Designing a minibinder against CobS

This site on the bacterial aerobic cobaltochelatase subunit CobS poses a mixed chemical problem: its mostly helical surface sets hydrophobic side chains beside polar and charged ones, and a binder has to accommodate both. The structures and binding outcomes described here are computational estimates, and none has been measured.

Target sequence: MQRLNHAQIDRWDIVASLSYLRADEEIAIVLARVPSKDTEAGRELVAAMVAVADLTRRSFAAGDLSTLMSPRTVITWAENCEIFHDPALAFRLSFLNKCDEAERPLVAEYFQRCFDIELGESQATIGIGG

Starting binder, 79 residues: SKEEEKARREFLSLVNEAIKAALNVIESARKAGELSPAKIKFLRDAVIKAAKQLGEDFGISPKVVQDEIDYVKKIFAQQ

Backbone model:
């Protein structure tokens, strides 16, 4: 058989190639694209973003999400943070609004968890309250 | 429908949040003596881009999206 199901190929290729990118390497890639975040506080923020992305990738592999955050999505999120100075708003613009409505509460929980860990109290309650 | 009304409310709320965030950036730049017409235009365009994307994400009618874009232009013209 010369070809696999296109959806299966895309899913497995995406997950497999993301497994070769360590978190510290992804953080460096994001900071190279958004150099104003190359500060102590900015690196902590990007580390939280990468942690959220990793949770979406694991959840996608497990079949709990129908989409995931690629490194491109993390870069877009960081760029929107640079523009709006609001990580929660930027997350909603860059990823959360594109998620299946039934999956959004889980994705919002990933954001809340990682940003509580990295940034203390969350700046926002993303989509959880309505 | 109920689903359409919820999507419209979420769309309008997020566009308003983007407007407020951009106005806060403008105010911070003004206080720092770093505000310029180019920065205002850049932020206005960023909010417009966000509104268009949100309209696609939530399935909002083109007229409603355009009304919000017009409102954004009016708000930023006052800066």
């Amino acid at each position: 058989m010369q070809r696999l199901n296109h959806a299966q190929i895309d899913r497995w290729d995406i997950v497999a190639s993301l497994s070769y990118l360590r978190a510290d390497e992804e953080i460096a890639i994001v900071l190279a694209r958004v150099p104003s975040k190359d500060t102590e506080a900015g690196r902590e923020l990007v580390a939280a973003m990468v942690a959220v992305a990793d949770l979406t990738r694991r959840s996608f592999a497990a079949g709990d999400l129908s989409t995931l955050m690629s490194p491109r999505t993390v870069i877009t999120w960081a760029e929107n943070c640079e523009i709006f100075h609001d990580p929660a708003l930027a997350f909603r613009l860059s990823f959360l609004n594109k998620c299946d409505e039934a999956e959004r509460p889980l994705v919002a929980e990933y954001f809340q968890r990682c940003f509580d860990i990295e940034l203390g109290e969350s700046q926002a309650t993303i989509g959880i309250g309505g | 429908s109920k689903e359409e009304e919820k999507a419209r409310r979420e769309f309008l709320s997020l566009v308003n949040e983007a407007i407020k965030a951009a106005l806060n950036v403008i105010e911070s730049a003004r206080k720092a003596g770093e505000l310029s017409p180019a920065k205002i235009k850049f932020l206005r365009d960023a909010v417009i881009k966000a509104a268009k994307q949100l309209g696609e994400d939530f399935g909002i009618s083109p007229k409603v999206v355009q009304d919000e874009i017009d409102y954004v232009k009016k708000i930023f013209a006052q800066q």

At the start, helix 1 of the binder rests Ala21 and Val25 against target Phe84, with Val25 also reaching target His85. Binder Leu14 lies against target Arg92, while binder Glu17 and Lys6 form salt bridges with target Arg92 and Glu101, respectively. On helix 2, Phe42 meets target Ile83, Val47 meets target Phe84, and Ala50 and Leu54 cover target Leu93. Binder Asp57 and Phe58 touch target Asn97, and Asp57 pairs with target Lys98. All mutations are in the binder.

1. What does Ser28→Glu + Val47→Thr do to the starting design? The pair is predicted to stabilize the complex greatly, and this variant becomes the current lead. On helix 1, Ser28 has no lasting partner, whereas the longer Glu28 hydrogen-bonds to target His85. On helix 2, Thr47 only grazes target Phe84. Elsewhere, binder Ala22, Ala46 and Asp57 gain packing against target Phe84, Ile83 and Lys98, respectively. This trial alone cannot divide the credit.

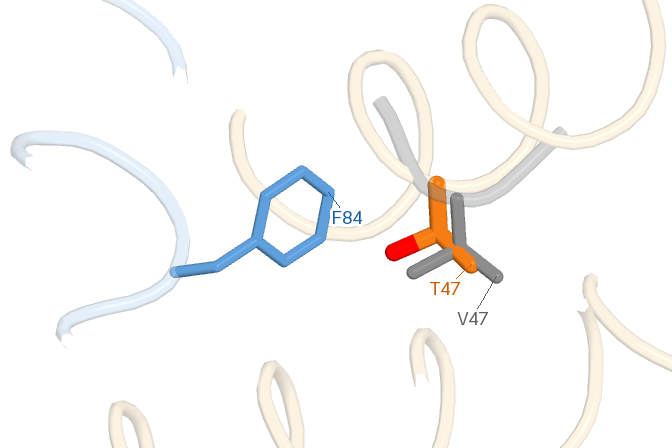
Val47→Thr beside target Phe84, with the old side chain in gray, the new one in orange and the target's residues in blue. Only one of the repeated predictions is pictured each time, with dashes for its possible hydrogen bonds; some don't hold up in repeat predictions, and the text doesn't count them.

2. How does Ala18→Val fare? The modelled interaction gets stronger, and Val18 joins the current lead. From helix 1, alanine scarcely reaches target Phe84 and Leu89, but valine nestles against both and against target Leu93. Its two extra carbons probably fill spare room in this hydrophobic patch.

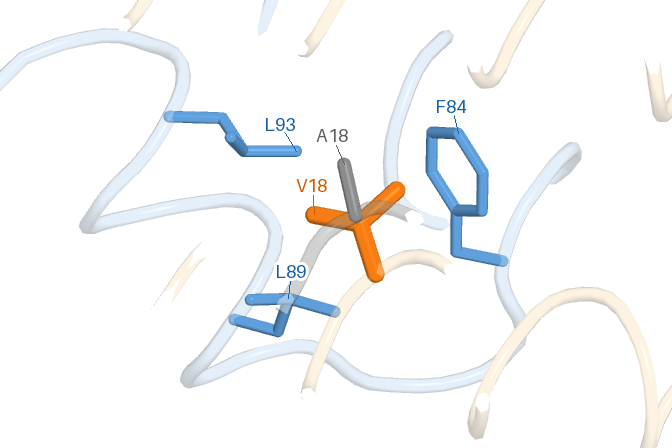
Ala18→Val with target Phe84, Leu89 and Leu93.

3. What follows from Val18→Ser + Ala50→Arg? The variant comes out far behind in the prediction. Small, polar Ser18 only brushes the patch that valine fills. Arg50 still lies against target Leu93, but the binder shifts and its Asp57 loses the salt bridge to target Lys98. Both weaker packing and a bulky charge beside a hydrophobic surface may contribute.

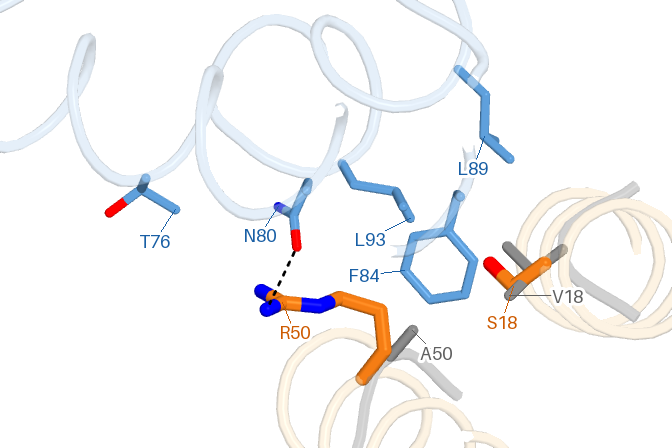
Val18→Ser + Ala50→Arg with target residues including Phe84, Leu89 and Leu93.

4. Where does Glu17→Met + Val18→Ala leave the design? It is predicted to destabilize the complex. Met17 trades the salt bridge with target Arg92 for contact with target Leu89, and Ala18 gives up valine's close fit. Undoing the gain of trial 2 could account for the decline, so methionine's own effect is unclear.

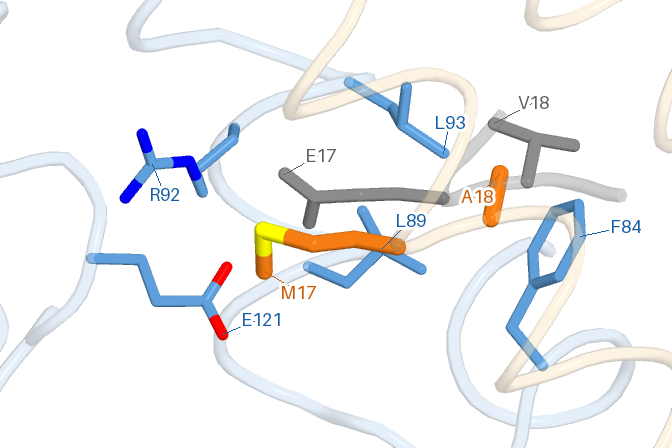
Glu17→Met + Val18→Ala near target Phe84, Leu89, Arg92 and Leu93.

5. What is the effect of Glu17→Asp + Ala21→Trp? The pair is predicted to be severely damaging. No reliable bound arrangement emerges, so the new contacts are unknown. Aspartate may be too short to reach target Arg92, and tryptophan may not fit where Ala21 sits against target Phe84.

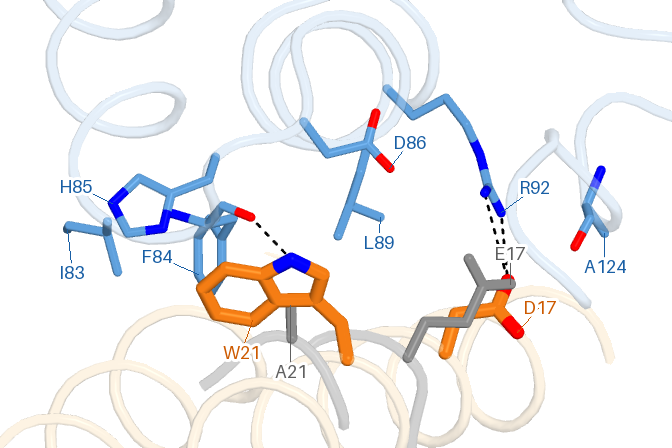
Glu17→Asp + Ala21→Trp with target residues including Phe84, His85, Leu89 and Arg92.

6. How does Glu17→Gln + Asp70→Asn compare with the current lead? It comes out about level in the prediction and is not kept. Gln17 replaces the salt bridge to target Arg92 with a hydrogen bond, suggesting that a neutral side chain of similar length can serve. Binder position 70, on helix 3, makes no persistent target contact in either form.

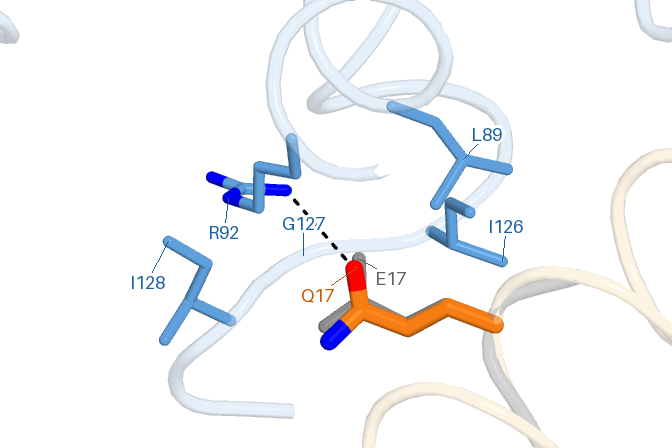
Glu17→Gln near target Leu89 and Arg92, with the old binder superimposed on the new pose.

7. What happens with Glu28→Leu + Ala50→Gly? The modelled interaction gets much weaker, and the binder cannot be placed with confidence. Leucine's side chain cannot hydrogen-bond to target His85. Glycine removes the methyl group that touches target Leu93 and may loosen helix 2. Either or both could be responsible.

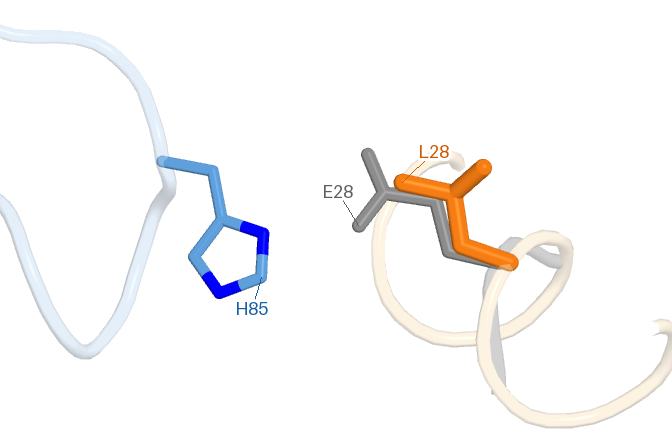
Glu28→Leu beside target His85, with the variant overlaid on the earlier design's pose.

8. What does Glu17→Gln + Gln53→Asn bring? The pair is predicted to be tolerated, with no gain to carry forward. Gln17 again hydrogen-bonds to target Arg92. Shortening Gln53 on helix 2 removes only a glancing contact with target Lys98, which apparently matters little.

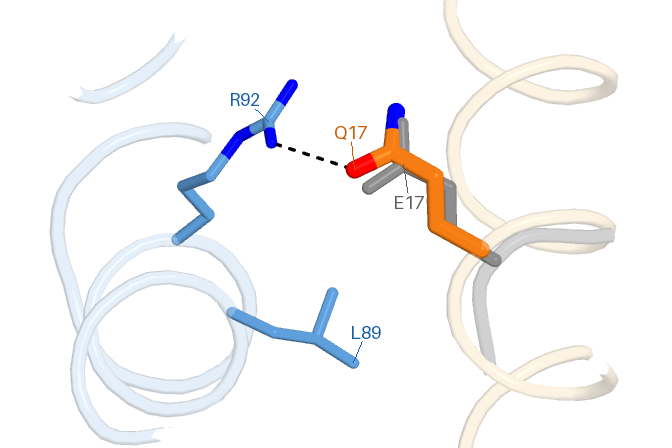
Glu17→Gln with target Leu89 and Arg92.

9. How does the complex respond to Thr47→Val? Its predicted stability is about the same, so Thr47 stays. These similarly shaped side chains both just skim target Phe84 here. Because this reverses one mutation of trial 1 without evident cost, Glu28 is the likely source of that earlier gain.

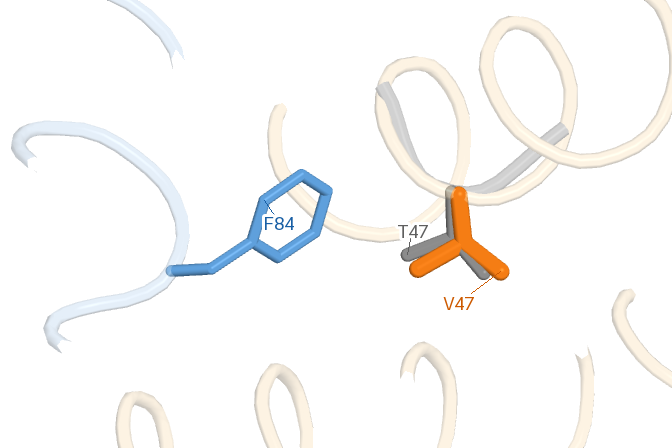
Thr47→Val beside target Phe84.

10. What comes of Glu10→Gln? The modelled interaction is essentially unchanged, and the current lead stands. On helix 1, Glu10 lightly touches target Arg104, while Gln10 lies against Gly129 near the end of the target chain. Neither contact seems to contribute much.

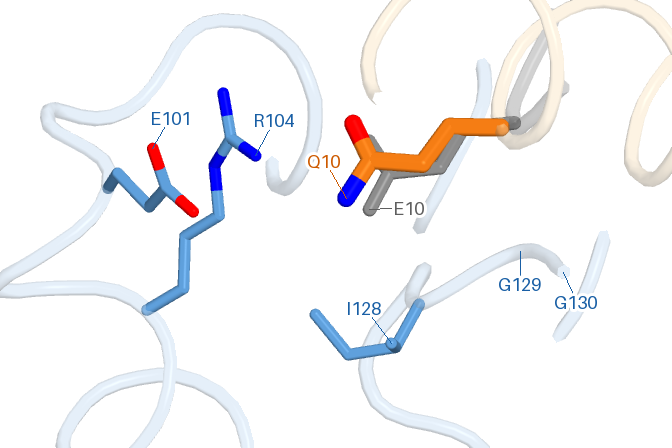
Glu10→Gln with target residues including Glu101, Arg104 and Gly129.

11. How does Lys6→Ser + Val18→Trp turn out? It is predicted to destabilize the complex greatly, leaving no trustworthy pose. Serine cannot keep the salt bridge to target Glu101, and tryptophan is probably too large for valine's place among target Phe84, Leu89 and Leu93. This trial does not separate the two effects.

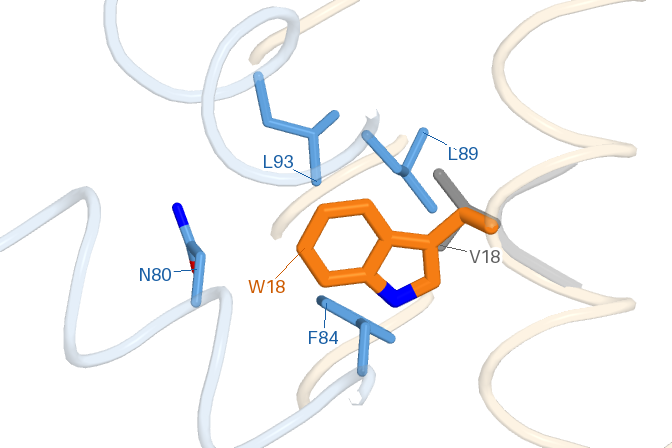
Val18→Trp near target Phe84, Leu89 and Leu93, with the variant overlaid on the earlier design's pose.

12. What does Glu10→Asp do? The mutation is predicted to be neutral and is not adopted. Aspartate keeps the charge but loses the faint contact with target Arg104, further evidence that this contact is dispensable.

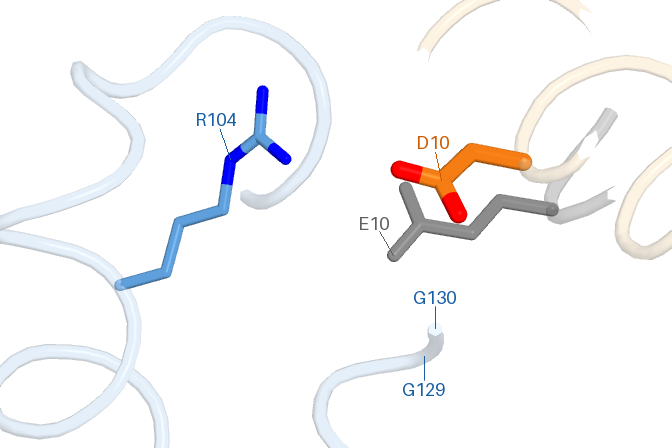
Glu10→Asp with target Arg104, Gly129 and Gly130.

13. Where does Phe42→Arg place the design? It roughly ties with the current lead in the prediction, so Phe42 remains. The aromatic ring on helix 2 leans on target Ile83, whereas arginine finds no regular partner. That packing therefore appears to add little.

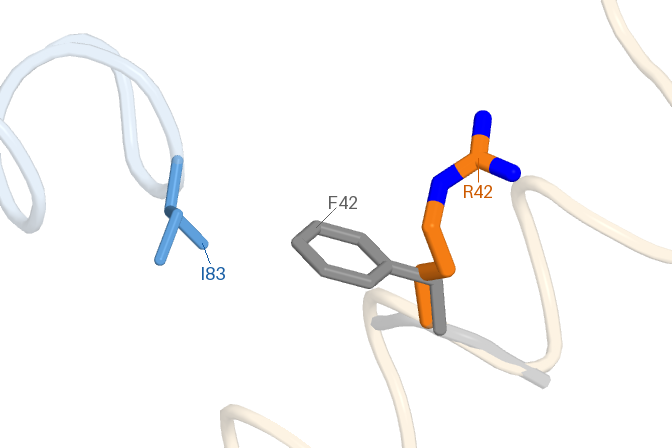
Phe42→Arg beside target Ile83.

14. What results from Glu10→Pro + Glu17→Lys? The pair is predicted to be highly damaging. Lys17 puts a positive charge near target Arg92, probably turning attraction into repulsion. Pro10 has no sustained target contact but may distort helix 1, and binder Lys6 loses its salt bridge to target Glu101. The cost cannot be assigned to one mutation.

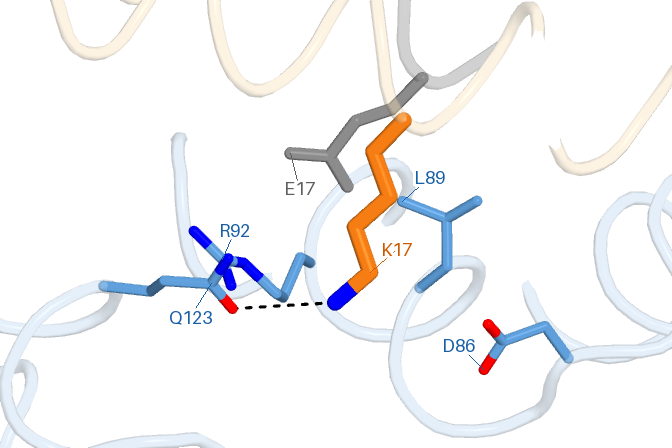
Glu17→Lys with target Asp86, Leu89, Arg92 and Gln123.

15. How does Phe42→Tyr fare? The modelled interaction holds steady, and the current lead is retained. Tyrosine preserves the ring and its contact with target Ile83, and the added hydroxyl brings no evident benefit.

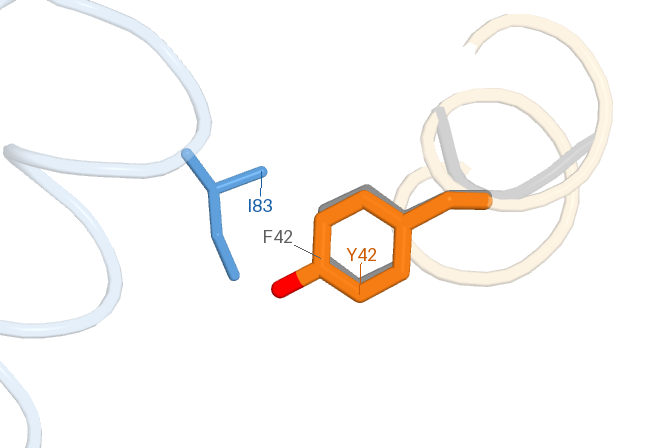
Phe42→Tyr beside target Ile83.

16. What is the effect of Glu17→Ala + Thr47→Arg? This variant falls far behind in the prediction, with no dependable binding geometry. Alanine cannot pair with target Arg92, and arginine may crowd target Phe84 with a long, charged side chain where threonine hardly touches it. Both explanations remain tentative.

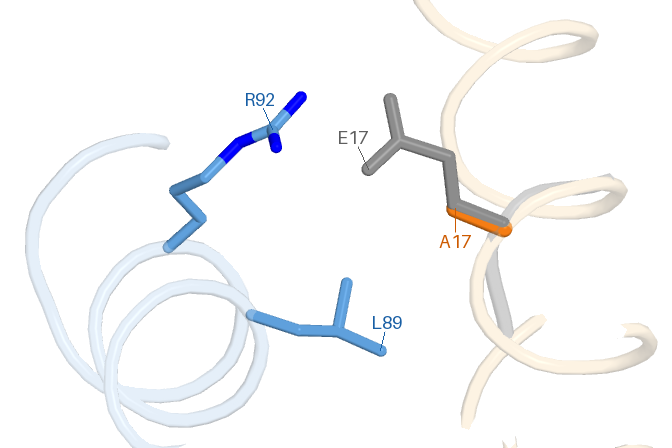
Glu17→Ala near target Leu89 and Arg92, with the variant overlaid on the earlier design's pose.

17. What happens with Lys6→His + Glu10→Gln? The pair is predicted to be tolerated but does not displace the current lead. His6 makes a hydrogen bond to target Glu101 in place of the salt bridge, and Gln10 settles against target Thr125 instead of brushing target Arg104. This end of helix 1 seems to accept varied polar side chains.

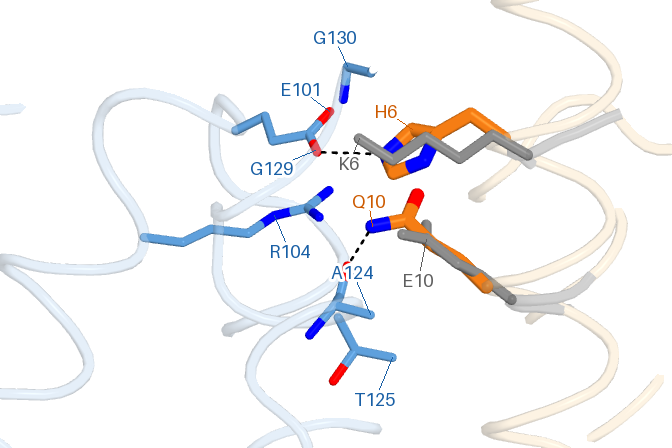
Lys6→His + Glu10→Gln with target residues including Glu101, Arg104 and Thr125.

18. How does the complex respond to Lys6→Leu? Its predicted stability hardly moves, and Lys6 is kept. Leucine loses the salt bridge to target Glu101 and forms no lasting replacement. The bridge thus looks optional, which points to Trp18 as the likelier cause of the loss in trial 11.

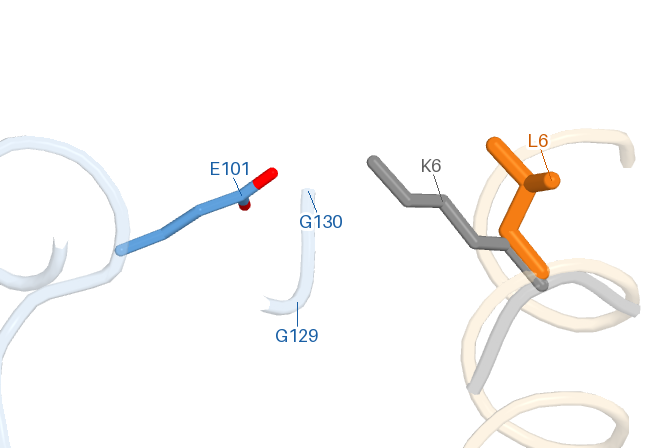
Lys6→Leu with target Glu101, Gly129 and Gly130.

The best design overall is that of trial 2, carrying Ala18→Val + Ser28→Glu + Val47→Thr. It comes out far ahead of the start in the prediction, and its interface is modelled with confidence.

Final binder: SKEEEKARREFLSLVNEVIKAALNVIEEARKAGELSPAKIKFLRDATIKAAKQLGEDFGISPKVVQDEIDYVKKIFAQQ

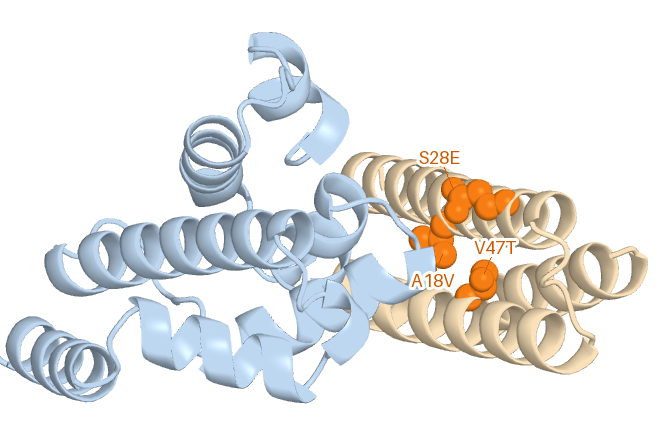
The whole final complex, with the target in pale blue, the binder in pale orange and the side chains that differ from the start as orange spheres.

The predictions favor a binder that covers target Phe84, Leu89 and Leu93 with compact hydrophobic side chains and offers polar partners around them. The best-supported choices are valine at binder position 18 and glutamate at 28, within hydrogen-bonding reach of target His85. At binder position 17, either glutamate or glutamine suits target Arg92. Binder Ala21, Ala22, Val25, Ala50 and Leu54 complete the hydrophobic cover, flanked by Leu14, Asp57 and Phe58, though none of these is tested alone. Binder positions 6, 10 and 42 are more permissive, and 47 accepts threonine or valine.

The predictions disfavor shrinking binder Val18 and, on the evidence of paired mutations only, suggest avoiding tryptophan at 18 or 21, arginine at 47 or 50, leucine at 28, a short or positively charged side chain at 17, and helix breakers such as proline at 10 or glycine at 50.